The surface this binder covers on its target, a GIY-YIG domain-containing protein from Bacillota, runs from a patch of beta strands across neighboring loops to a helical stretch. It mixes aromatic and aliphatic side chains with scattered charges. The binder is a 79-residue minibinder with four strands and a helix.

Target sequence: MNETIINIDWNGPYTLNDLSDIQDDNVDYGVYQIYGAHPIYGAEKLLYIGKADKQTFGTRISQEGWDSNSDANGLKIYVGWLTGKIPTEEQWSKEISLAEKLLIYSHKPAYNSQSIKQVNDKDLLSIHVLNWGKYRDLMPEVSGMRWTSKFELPRYQLDKVLDLYNTTDNS

Starting binder: MFHYLESFVYAFRNKKDPSKKYKAQVVVYLDDDDPDEVLLRIYLRDANSSTPVYQGFVPKKEYKKSIDELMDRIIEKQN

Every structure, gain, loss and tie here is computed, not measured. Each step edits the running best, initially the starting binder.

Step 1 makes Q25M and P52W. On strand 2, binder Q25 hydrogen-bonds to the target backbone at N131 and P140, while P52 on strand 4 rests against target Y156. The model says the pair greatly weakens the interface. No reliable pose emerges, so contacts cannot say which edit is responsible.

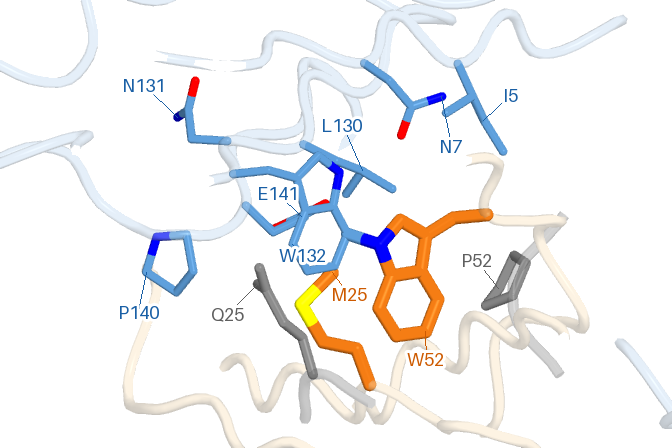
Q25M and P52W near target N131, W132 and P140, with old side chains gray, new ones orange and target residues blue. In every panel, a dashed line is a polar contact in that particular model; the text counts only contacts that most of the models share.

Step 2 makes Y43H and R45I on strand 3. Binder Y43 lies against target I5 and L130, and R45 touches target N7 and W132, salt-bridges to D9 and hydrogen-bonds to T83. The predicted direction for binding is steeply downward. The variant cannot be placed confidently, perhaps because isoleucine offers none of arginine's polar bonds and histidine covers less surface than tyrosine.

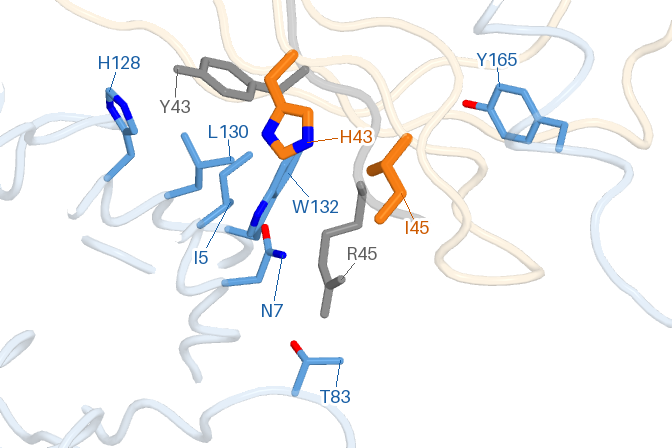
Y43H and R45I laid onto the earlier pose, near target I5, T83, L130 and W132.

Step 3 pairs Y29N on strand 2 with I74W on the helix. Binder Y29 hydrogen-bonds to target E141 and touches W147, while I74 meets target L158. The expectation is much weaker binding. With no trustworthy pose, losing one ring and crowding in another are both plausible causes.

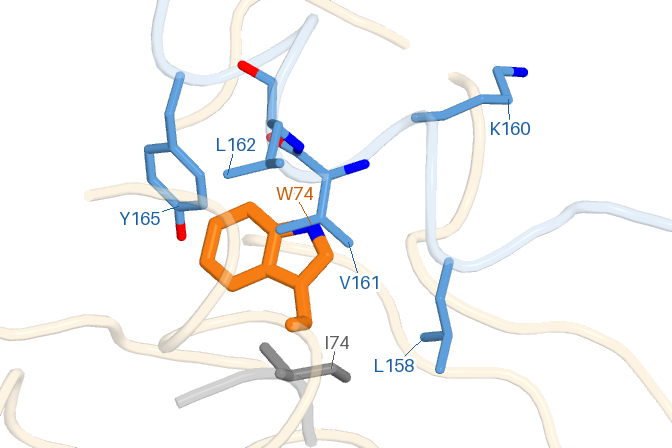
I74W laid onto the earlier pose, near target L158, V161 and L162.

Step 4 combines M1G, Q25M and P52L. Binder M1 touches target R146 and shares a backbone hydrogen bond with T148. Q25 and P52 sit as before. For binding, the trio is predicted to be highly beneficial, and it becomes the running best. G1 has no lasting contact, L52 still meets target Y156, and M25 nestles against target L130, W132 and P140, a nonpolar patch that should suit methionine. Binder R41 also gains a salt bridge to target E141. Since step 1 shared Q25M, tryptophan at 52 may have been the trouble there, but no edit is isolated.

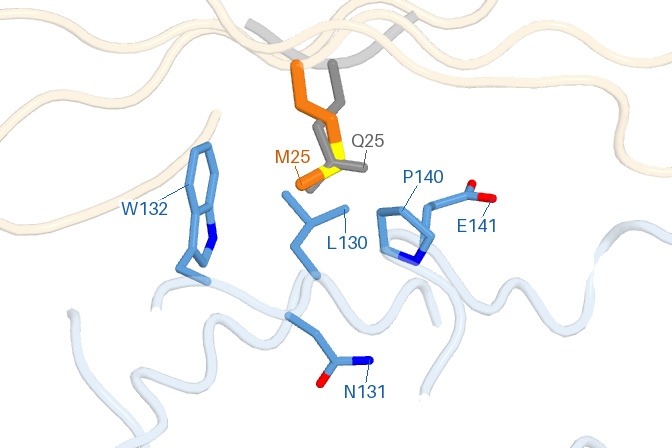
Q25M beside target L130, W132 and P140.

For step 5, consider S50Y, L52Y and Q55V on strand 4. Binder S50 hydrogen-bonds to target N7, and L52 touches target Y156. Q55 lies against target L153 and Y156, bonding to the backbone at P154 and Y156. Relative to the running best, predicted affinity is lowered. The pose shifts, Y52 moves to target N166, and neither Y50 nor V55 holds a contact. The lost hydrogen bonds are a likely cost.

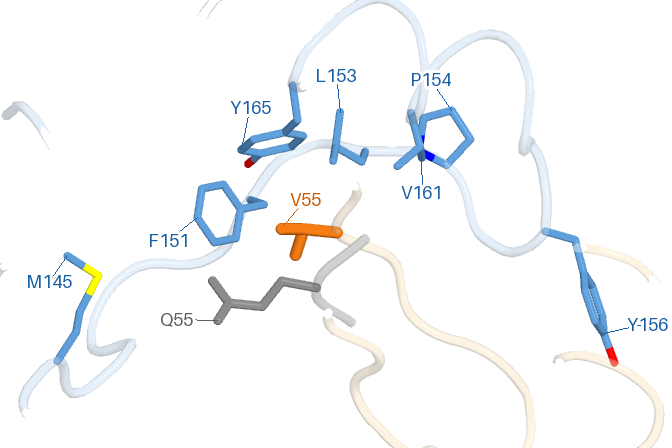
Q55V beside target L153, P154 and Y156.

Step 6 makes L44Y on strand 3, with T51Y and G56S on strand 4. Binder L44 leans on target Y165, T51 grazes target I5, V161 and Y165, and G56 grazes target R155. The model says the interface stays about as strong, so the running best stands. Y44 loses its contact and the other two remain marginal, suggesting these positions carry little load.

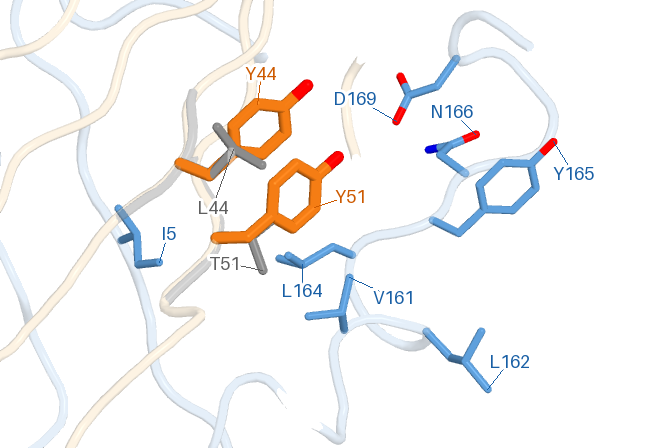
T51Y and L44Y near target I5, V161 and Y165.

Step 7 tries V9R, M25F and Q55W. Binder V9, on strand 1, only brushes target W132, while M25 occupies the nonpolar patch and Q55 bonds to the target backbone. In summary, computed binding heads sharply downward. In a shifted pose, R9 makes only glancing contact, F25 trades target W132 for E141, and W55 keeps its packing but loses the hydrogen bonds. The bulky rings may push the strands out of place.

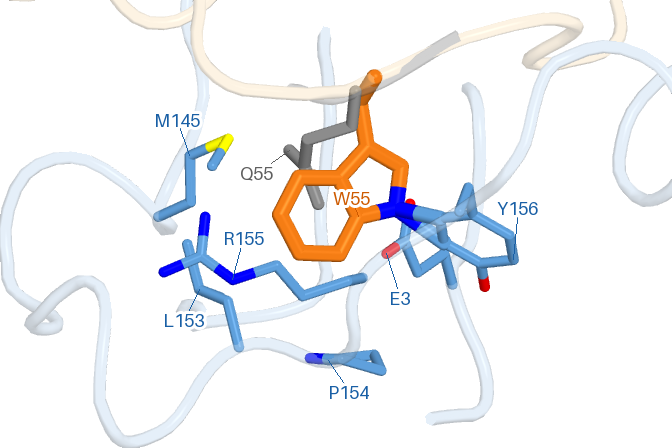
Q55W beside target L153, P154 and Y156.

Step 8 brings V27L, R41N and S50N. Binder V27 on strand 2 touches target E141, R41 on strand 3 pairs with that same glutamate, and S50 bonds to target N7. The prediction is that binding weakens greatly. The binder adopts a different pose, with L27 still on target E141, N41 scarcely reaching it and N50 against target T83. Losing the salt bridge is a reasonable suspect, as asparagine is short and uncharged.

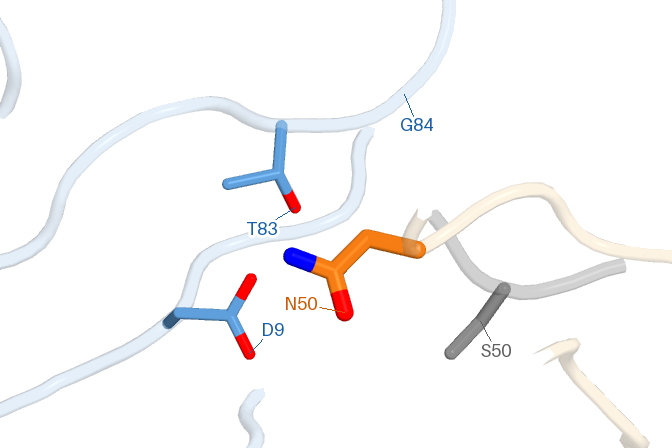
S50N near target D9, T83 and G84, with the old binder laid onto the new pose.

Step 9 makes Y22R, L44Y and K77M. Binder Y22 on strand 2 skims target Y165, L44 rests on it, and K77 on the helix touches target L162 and salt-bridges to D163. For binding, the set is predicted to be roughly neutral, and it is not kept. None of the new side chains holds a contact, so the old interactions look dispensable.

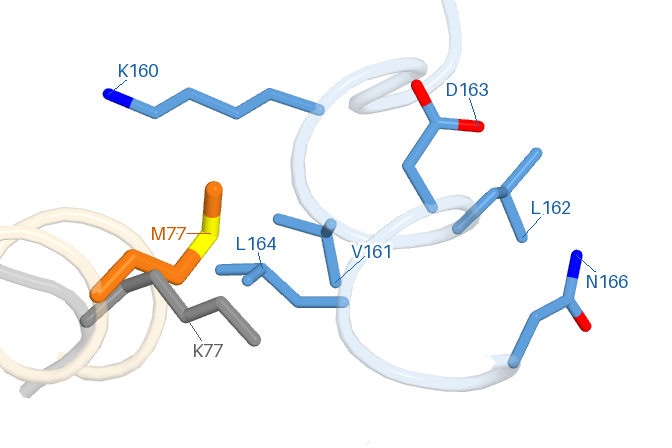
K77M near target L162 and D163.

For step 10, consider Y29F, Y43I and I74V. Both binder tyrosines hydrogen-bond to target E141, and Y43 also bonds to target H128 and covers I5 and L130. Binder I74 meets target L158 and L162. Modelled affinity falls far below the running best, with no dependable pose. Removing both hydroxyls may leave the target glutamate short of partners.

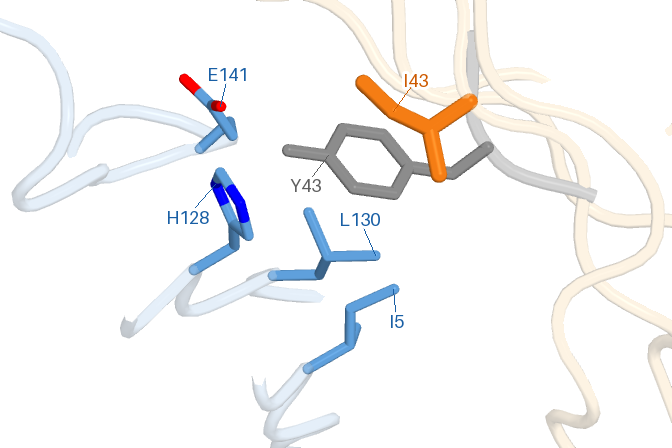
Y43I laid onto the earlier pose, near target I5, H128, L130 and E141.

Step 11 makes F2L on strand 1, with L70I and Q78A on the helix. Binder F2 touches target K150, L70 grazes target L158, and Q78 meets target Y165. The model says interface strength is essentially intact, and the running best stays. L2 settles on target W147, while I70 and A78 lack steady contacts, apparently at little cost.

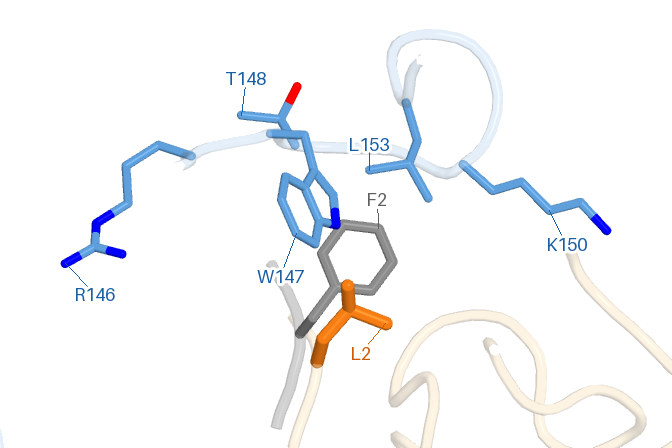
F2L near target W147 and K150.

Step 12 puts V27W and Y29R on strand 2, where both original residues contact target E141. The predicted direction for binding is strongly downward. No convincing pose results. Arginine might seem a natural partner for glutamate, but it may fail to replace the tyrosine ring, or tryptophan may be too large.

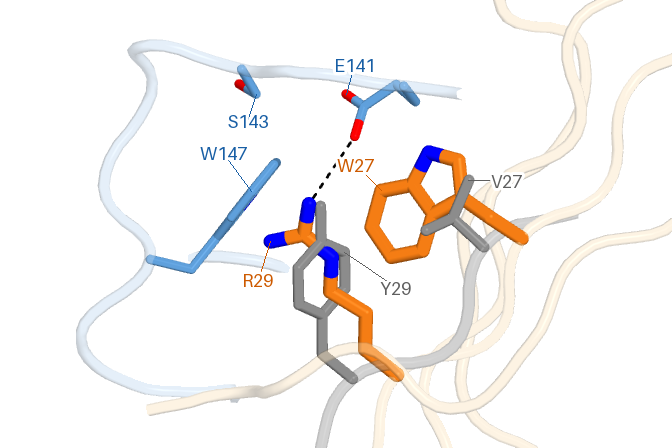
Y29R and V27W near target E141, S143 and W147.

Step 13 makes V27L and Q55R. Binder V27 touches target E141, and Q55 bonds to the target backbone at P154 and Y156. The expectation is stronger binding, and this becomes the running best. L27 reaches target P140 as well as E141. R55 lies along target P154 and Y156, keeping the hydrogen bonds that valine and tryptophan lost. Binder G1 and F2 also regain contacts around target W147 and T148. Fuller packing probably helps, though neither edit earns sole credit. V27L now looks a less likely culprit in step 8.

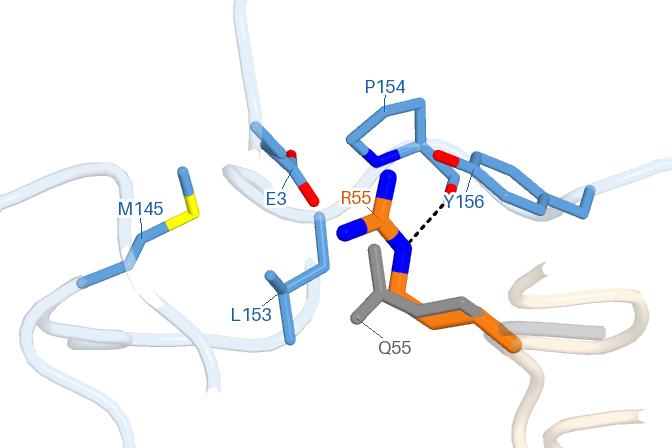
Q55R beside target L153, P154 and Y156.

Step 14 tries F2Q and A24M. Binder F2 now touches target W147, S149, K150 and L153, while A24 on strand 2 just skims target W132. For binding, the pair is computed to be about neutral, and it is not carried forward. The pose shifts, Q2 only brushes target W147, and M24 remains marginal. The contacts don't explain why so much lost packing is tolerated.

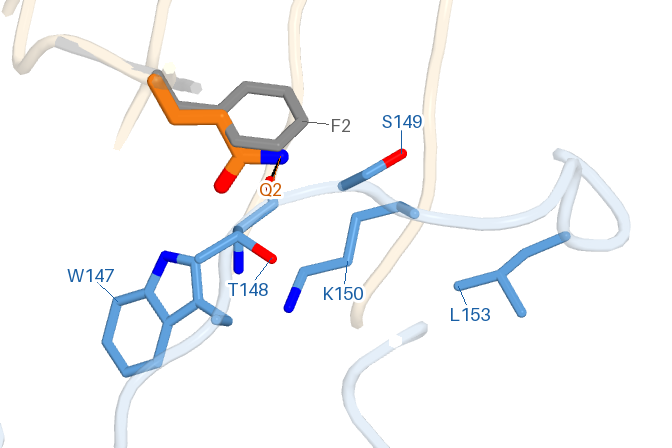
F2Q near target W147, S149, K150 and L153.

For step 15, consider L27N and S50A. Binder L27 covers target P140 and E141, and S50 bonds to target N7. Relative to the running best, predicted affinity is lowered. N27 hydrogen-bonds to target E141 and A50 touches target I5, which apparently does not repay the lost leucine packing and serine bond.

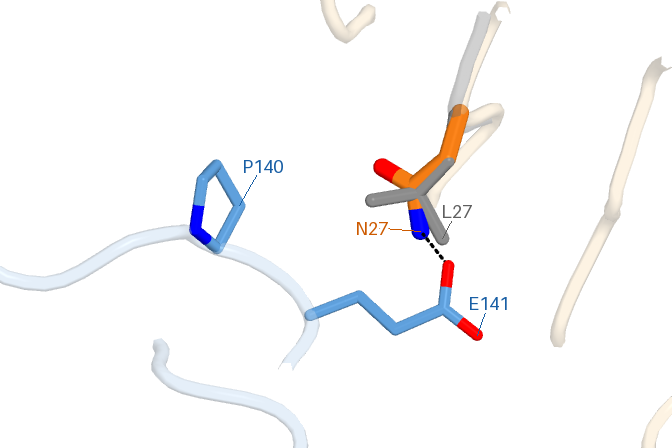
L27N beside target P140 and E141.

Step 16 makes S49E and K77G. Binder S49 on strand 4 grazes target Y165, and K77 meets target L162 and D163. The model says the interface is about as strong as before, so the running best holds. E49 hardly reaches target N7 and G77 has no lasting contact, again suggesting that the lysine's salt bridge adds little.

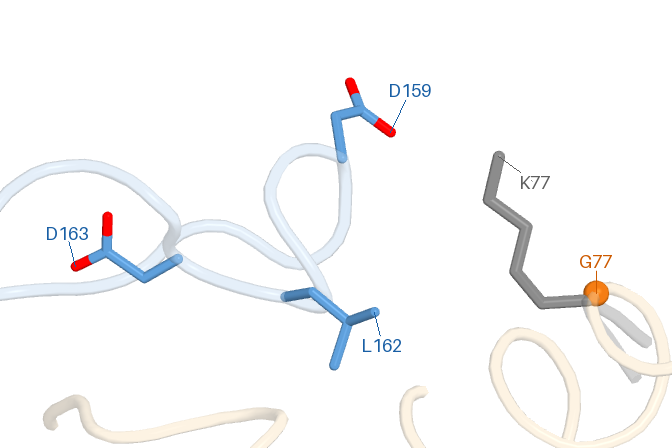
K77G near target D159, L162 and D163.

The overall best is the step 13 design, carrying M1G, Q25M, V27L, P52L and Q55R. It is predicted to bind far better than the start, with a confidently modelled interface.

Final binder: GFHYLESFVYAFRNKKDPSKKYKAMVLVYLDDDDPDEVLLRIYLRDANSSTLVYRGFVPKKEYKKSIDELMDRIIEKQN

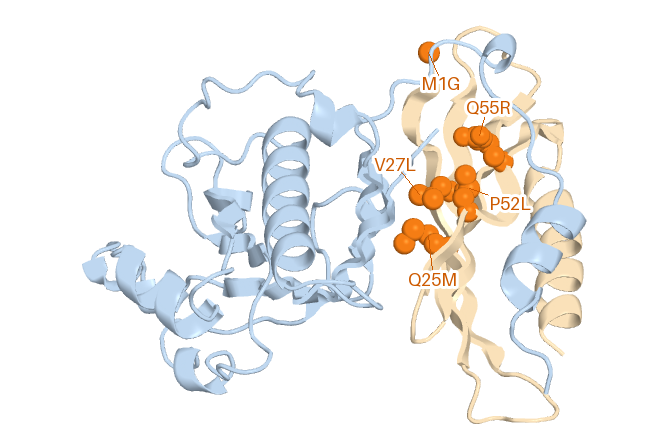
The final complex, with the target pale blue, the binder pale orange and side chains that differ from the start as orange spheres.

What does this target want? The predictions favor medium-sized nonpolar side chains on strand 2: methionine at binder position 25 against target L130, W132 and P140, and leucine at 27 over target P140 and E141. They favor surrounding target E141 with binder Y29, R41 and Y43, keeping R45 opposite target D9, and keeping S50 by target N7. Binder position 55 does best with a long polar side chain that bonds to the target backbone, and leucine at 52 suits target Y156.

Binder positions 2, 44 and 77 appear tolerant. Because edits always came in groups, the warnings are inferences, but the predictions argue against bulky aromatics at 25, 27, 52 and 55, a small polar residue at 27, and stripping target E141 or D9 of their partners.